Interviewer: The target is an EthD domain-containing protein from Branchiibius: MHRITVVYEQPTSVDEFEEHYANTHVDLVKSLPGLRRFTTSHPRGLGGEKTPYFVAELWFDDEAALNAALTSPQMAAAGKDAATLPADMTMYLAEVVEQ

The starting minibinder is: MSKEELIEKIVEEARKLLKEKRKKAKKNSIILLTLKFKVNGKTIKLFFFTFADDPKIDEKVLNTLAEFLKEFLDGPVEEIKIEVKEIN

Computed backbone of the complex, before any changes:
């Protein structure tokens, strides 16, 4: 499987972030072609210097499915909406390997 | 300069950067275009993905970028940075 991870730092407004993400952003992400699983979490640190506020994880069957989603108009719409969220974000993609 | 002129300059610079990146990009790679700017005290980051093997996607991306800029450029603009990189 291949995964996109979106890491959000502490929002300038938690209430605005949560309301907008739940009411608008989730549906935009769900519209992505080839999306197999979409999960979100509020991580708690177990040590270290930095804990992100909110993490989204999007799973795809393979690299071709992930690449098709990345270049889709639905991804552009989700990215546009993400730019309105009151939190800095960083994105990662990876092949997920079972150990 | 006018908002329309600024958008045109940003889109043209992005087009140049995409064209240059394509000369070196591997087949089947994803190319990331990022745009960062500050307007009304708020930093906006936009991300666009295009495909190294299909330059027609670039024009769709650039048209979408232009439309997004019309929406986000609603005041004086500071600090404009455009980056293009290959995702590996």
């Amino acid at each position: 499987m291949h995964r996109i991870t979106v890491v959000y730092e502490q929002p300038t407004s938690v209430d605005e972030f949560e309301e907008h993400y739940a009411n608008t952003h989730v549906d935009l992400v769900k519209s992505l072609p080839g999306l197999r699983r979409f999960t979100t979490s509020h991580p708690r640190g177990l040590g270290g210097e930095k804990t992100p506020y909110f993490v989204a994880e999007l799973w795809f069957d393979d690299e071709a499915a992930l690449n098709a989603a990345l270049t889709s108009p639905q991804m552009a719409a989700a990215g546009k909406d993400a730019a309105t969220l009151p939190a800095d974000m960083t994105m990662y993609l990876a092949e997920v390997v079972e150990q | 300069m006018s908002k329309e002129e600024l958008i045109e300059k940003i889109v043209e610079e992005a087009r140049k950067l995409l064209k240059e990146k394509r000369k070196k990009a591997k087949k089947n790679s994803i190319i990331l275009l990022t745009l960062k700017f500050k307007v009304n005290g708020k930093t906006i980051k936009l991300f666009f993905f295009t495909f190294a093997d299909d330059p027609k996607i670039d024009e769709k991306v650039l048209n979408t970028l232009a439309e997004f800029l019309k929406e986000f450029l609603d005041g004086p603009v500071e600090e404009i940075k455009i980056e293009v990189k290959e995702i590996n």

How does it sit?

Designer: Its first two strands and second helix face the target. Binder I30 rests against target N67 and L70, F49 against L70, F47 against M91, and I87 against L93. From the binder's helix, F68 meets target A76 and K80, F72 meets K80 and T84, and E71 forms a salt bridge with K80. All structures and binding outcomes here are computer predictions, not measurements.

Interviewer: My colleague and I disagree about a binder mutant carrying S2T and V39T. What is your opinion?

Designer: Predicted binding is far poorer, with no reliable pose. Neither S2, in a loop, nor V39, on the first strand, steadily touches the target, so contacts don't explain it.

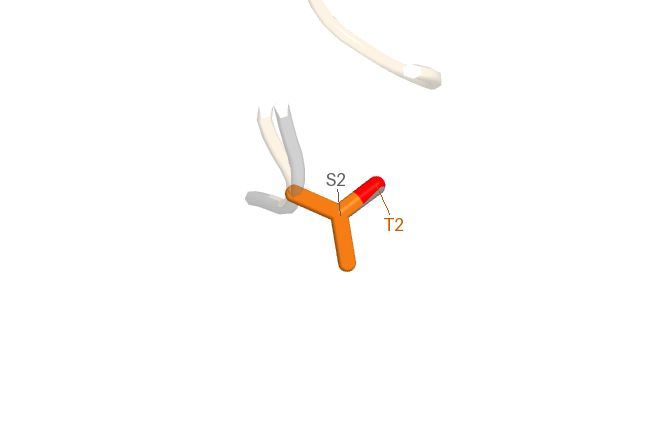
S2T overlaid on the earlier pose, with no target residue near enough to draw; close-ups show old side chains gray, new ones orange and target residues blue. The close-ups each come from a single predicted structure, whose polar contacts are dashed; only those that persist from model to model count as bonds in the text.

Interviewer: Predict the consequence of F51H with E71G.

Designer: Probably much weaker engagement. On the second strand, H51 only grazes the target, as F51 does. G71 gives up the salt bridge to target K80, and the pose shifts. Glycine may also loosen the helix.

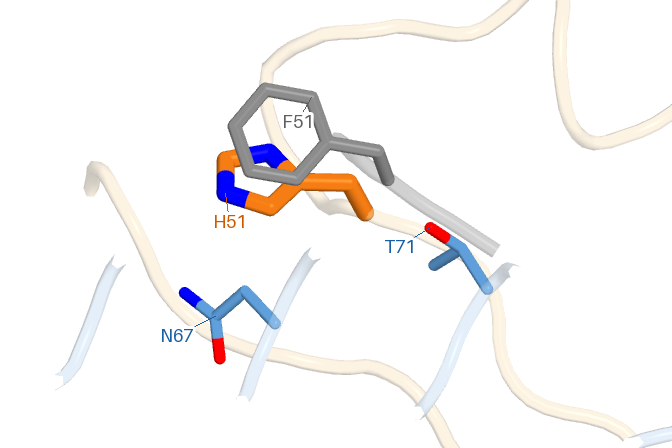
F51H beside target N67 and T71.

Interviewer: Do F51L, F68Y and F72L together weaken or strengthen binding?

Designer: They strengthen it in the model, and this mutant becomes the incumbent. L51 settles against target N67 and T71, where phenylalanine merely brushes T71. Y68 keeps A76 and K80 and adds a hydrogen bond to the target's A77 backbone, which its hydroxyl makes possible. L72 keeps K80 but leaves T84. Binder L46, F47 and F48 also gain packing against K80, G79 and A76, respectively. The smaller leucines may let the strand sit closer, though no substitution can take sole credit.

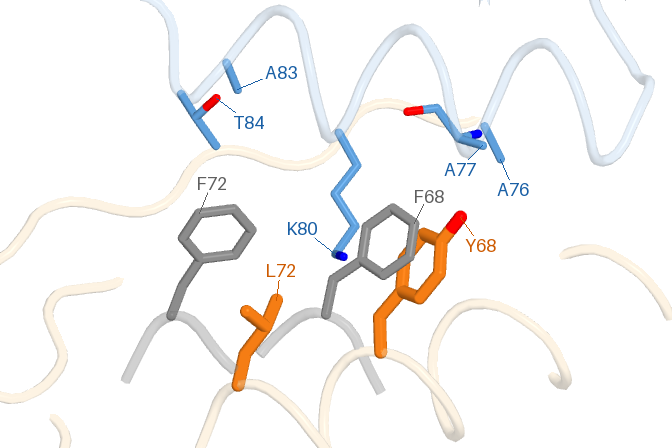
F68Y and F72L with target A76, A77, K80, A83 and T84.

Interviewer: Is this binder improved by I57K and Y68D?

Designer: It appears not; predicted binding worsens. K57, on the second helix, still lies against target T71. D68 forms a salt bridge with K80 but loses A76 and the hydrogen bond, and the newly gained strand contacts disappear. A charge pair seems insufficient compensation.

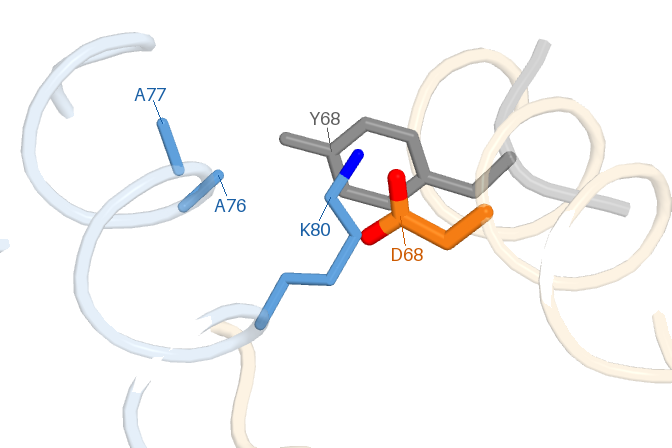
Y68D with target A76, A77 and K80.

Interviewer: Where do you expect L46P with E71L to stand against the incumbent?

Designer: Far below it. P46 leaves target K80 and barely reaches A83. Proline lacks a backbone amide hydrogen, so it may disrupt the strand. L71 only skims K80, as E71 does in the incumbent.

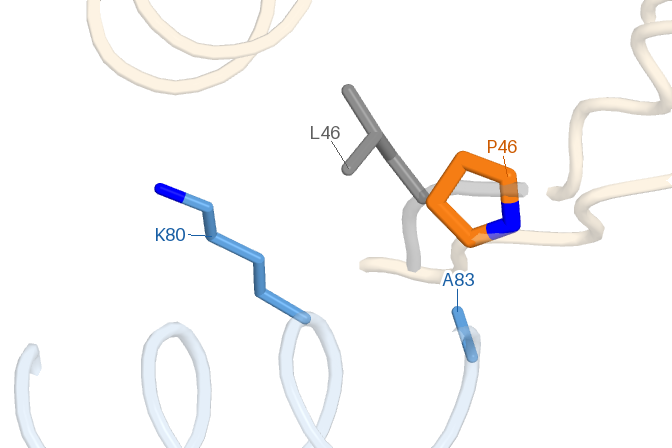
L46P near target K80 and A83.

Interviewer: What would F49T and E71Y do to engagement?

Designer: Probably weaken it greatly; the model cannot place the binder with confidence. The incumbent's F49 covers target L70 and M75, a greasy patch that small, polar threonine plausibly cannot fill. Y71 also removes a negative charge near K80.

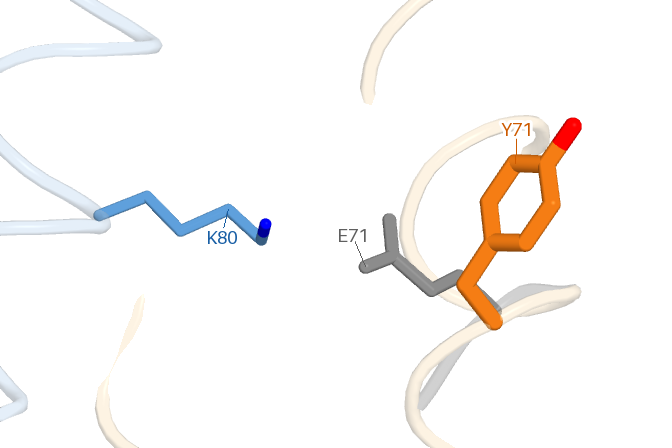
E71Y overlaid on the earlier pose, beside target K80.

Interviewer: Is binding stronger or weaker with L17K, I44L and I57K?

Designer: Weaker, by prediction. Position 17, in the first helix, stays away from the target, L44 grazes A83, and K57 keeps T71. Binder Y68 gains a hydrogen bond to A76's backbone, but L46 loses K80, F47 loses G79 and F48 loses A76. The earlier I57K mutant shows those same losses, which casts suspicion on that lysine without isolating it.

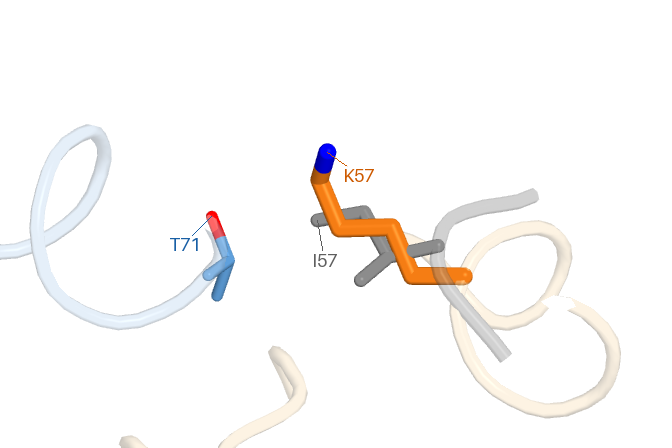
I57K beside target T71.

Interviewer: Do L46F, F49L and L51Q make a better binder?

Designer: Apparently not; predicted binding falls steeply, and no dependable pose emerges. All three alter second-strand residues that pack against the target. I suspect the extra bulk by K80, the lost ring by L70 and the polar amide by T71 together spoil the fit.

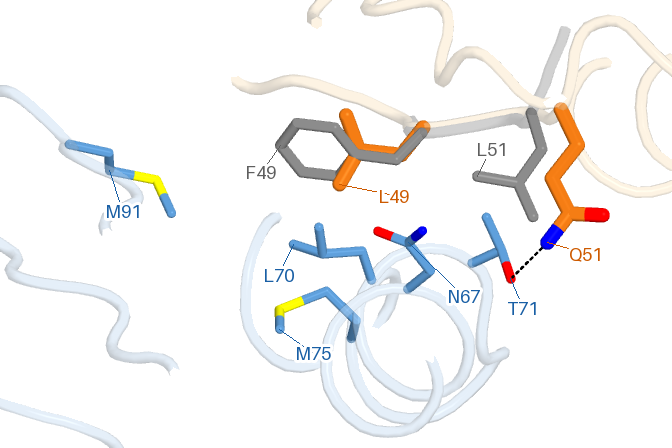
F49L and L51Q with target N67, L70, T71, M75 and M91.

Interviewer: My colleague asks how F49M with E71K compares with the incumbent.

Designer: It is predicted to bind far more poorly, without a trustworthy pose. Methionine is hydrophobic but lacks the flat ring that meets target L70 and M75, while K71 puts a positive charge near target K80. Either could be responsible.

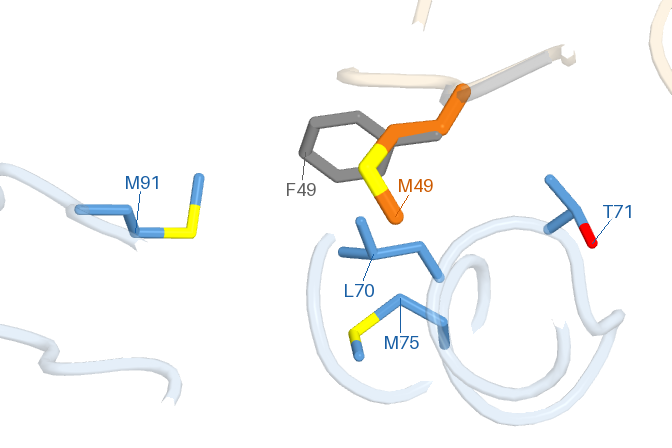
F49M overlaid on the earlier pose, with target L70, T71, M75 and M91.

Interviewer: What do you predict for L46A and I57Y?

Designer: Much weaker engagement. Position 46 loses its hold on target K80, and position 57 on T71. Alanine is probably too short, while tyrosine may be too bulky for the space isoleucine occupies.

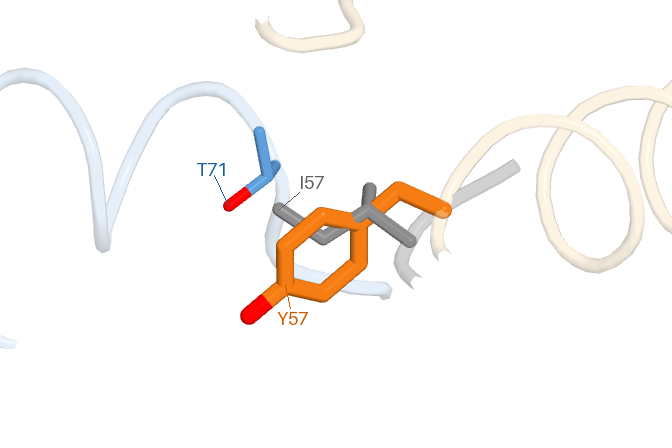
I57Y near target T71.

Interviewer: Which way do I30S, F49Y and I57Q move binding?

Designer: Sharply down in the prediction, leaving the placement uncertain. Binder I30 and F49 share target L70, and I57 leans on T71. Each substitution adds polarity at a packing contact, which may cost more in displaced water than it returns.

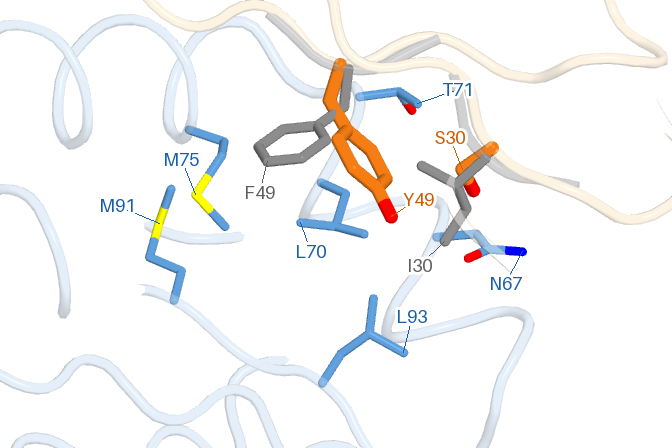
F49Y and I30S overlaid on the earlier pose, with target N67, L70, T71, M75, M91 and L93.

Interviewer: Is the incumbent improved by L51I, Y68R and L72F?

Designer: It appears not; modelled binding is far worse, with no convincing pose. R68 replaces the ring against target A76 with a positive charge near K80. I51 branches closer to the backbone than leucine, and F72 restores bulk. The starting design holds a pose with F72, so that residue seems an incomplete explanation.

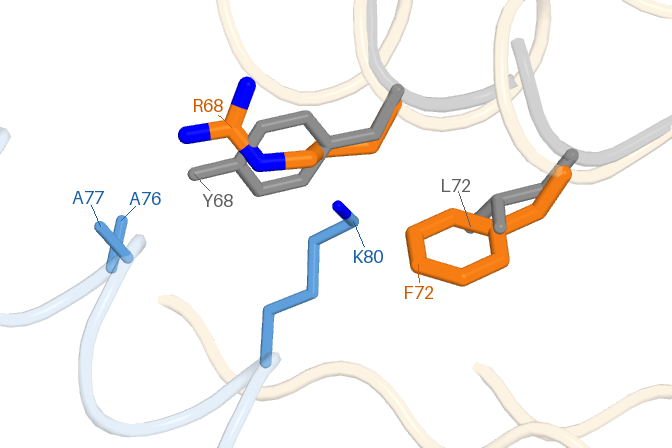
Y68R and L72F overlaid on the earlier pose, with target A76, A77 and K80.

Interviewer: What should I tell my colleague about K45R with T50A?

Designer: Expect far poorer binding. On the second strand, R45 brushes target D88 as well as A83, while A50 loses a faint touch on T71. Binder Y68 gains a hydrogen bond to A76's backbone, but L46 comes off K80 and F47 off G79. The strand may sit less well, though these contacts hardly explain so large a drop.

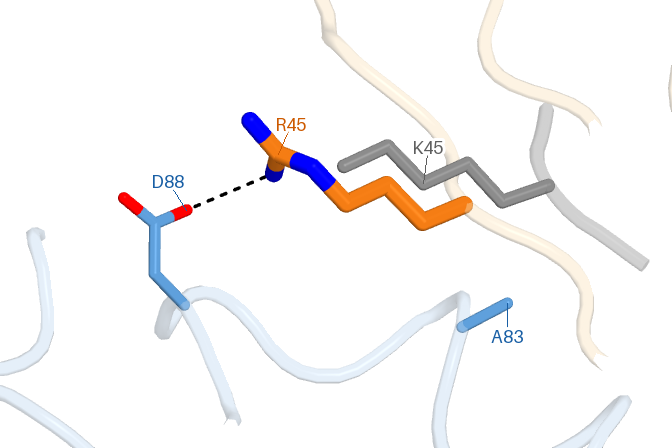
K45R near target A83 and D88.

Interviewer: Predict the effect of L46F, F47Q and F49D.

Designer: Probably far weaker engagement, and no pose is credible. In the incumbent, F47 spans target G79, M89 and M91, and F49 covers L70 and M75. An amide and a carboxylate suit those nonpolar surfaces poorly, and F46 may crowd K80.

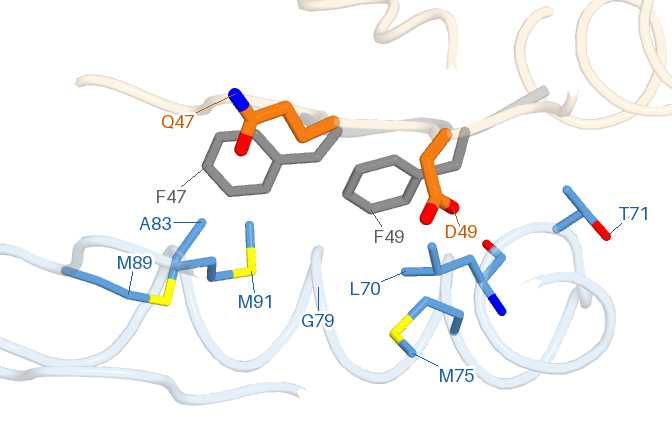
F47Q and F49D overlaid on the earlier pose, with target L70, T71, M75, G79, A83, M89 and M91.

Interviewer: Do L32M and V39T weaken or strengthen binding?

Designer: They are predicted to strengthen it, giving a new incumbent. On the first strand, M32 just reaches target M91, where leucine has no steady contact, while T39 stays clear of the target. Methionine's reach may help, but so light a touch explains little. V39T also appears in the poorly faring S2T mutant, so its effect may depend on its surroundings.

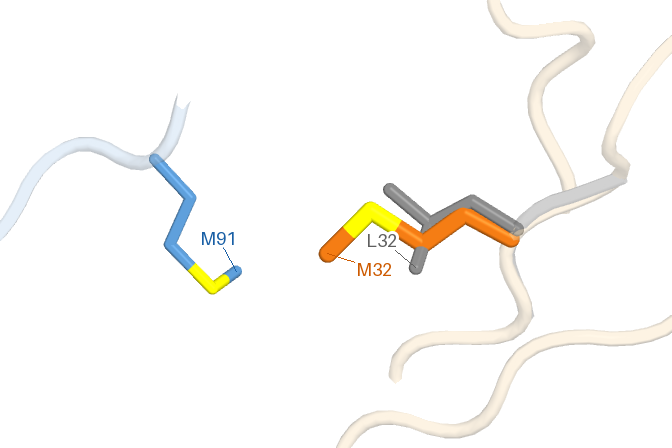
L32M beside target M91.

Interviewer: Is this binder improved by F47M and F49I?

Designer: It appears not; predicted binding worsens greatly. M47 keeps target M91 but loses G79 and M89. I49 still meets L70, but binder I30 no longer does, and a hydrogen bond gained between Y68 and A76's backbone doesn't rescue the mutant. Hydrophobicity alone seems insufficient without the rings' breadth.

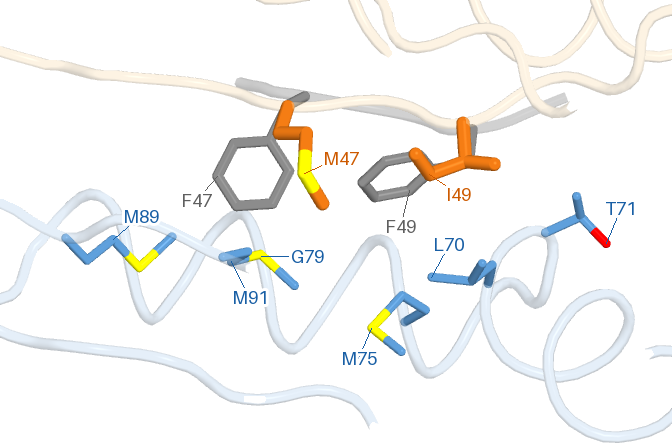
F47M and F49I with target L70, T71, M75, G79, M89 and M91.

Interviewer: Which design is best overall?

Designer: The one carrying L32M, V39T, F51L, F68Y and F72L. Its predicted binding is far better than the start's, with a confidently modelled interface: MSKEELIEKIVEEARKLLKEKRKKAKKNSIIMLTLKFKTNGKTIKLFFFTLADDPKIDEKVLNTLAEYLKELLDGPVEEIKIEVKEIN

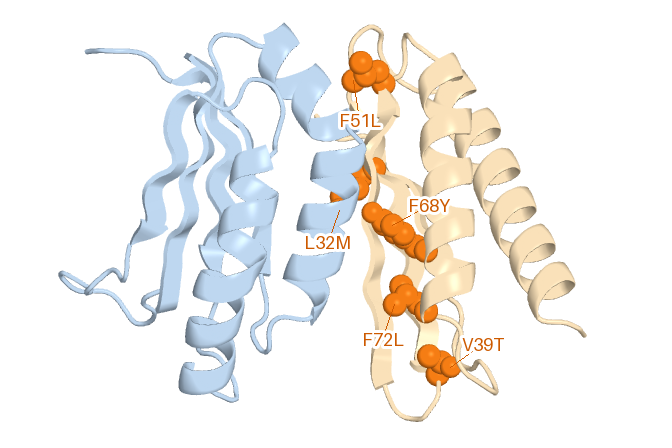
The final complex, with the target pale blue, the binder pale orange and side chains that differ from the start as orange spheres.

Interviewer: What does this target want from a binder?

Designer: The predictions favor broad hydrophobic packing from the binder's second strand: phenylalanine at 47 against target G79, M89 and M91, at 48 against A76, and at 49 against L70. Medium aliphatic residues surround these, with I30 on target L70, L51 on N67 and T71, I57 on T71, and L46 and L72 on K80. Binder Y68 supplies both packing and a hydrogen bond to A77's backbone, while E71 pairs with K80 in the final model.

Since the substitutions come in groups, individual preferences remain inferences. Still, the predictions argue against replacing F47 or F49, even with other hydrophobic residues, against proline or alanine at 46, against charge at 57 or 68, and against giving up the glutamate at 71.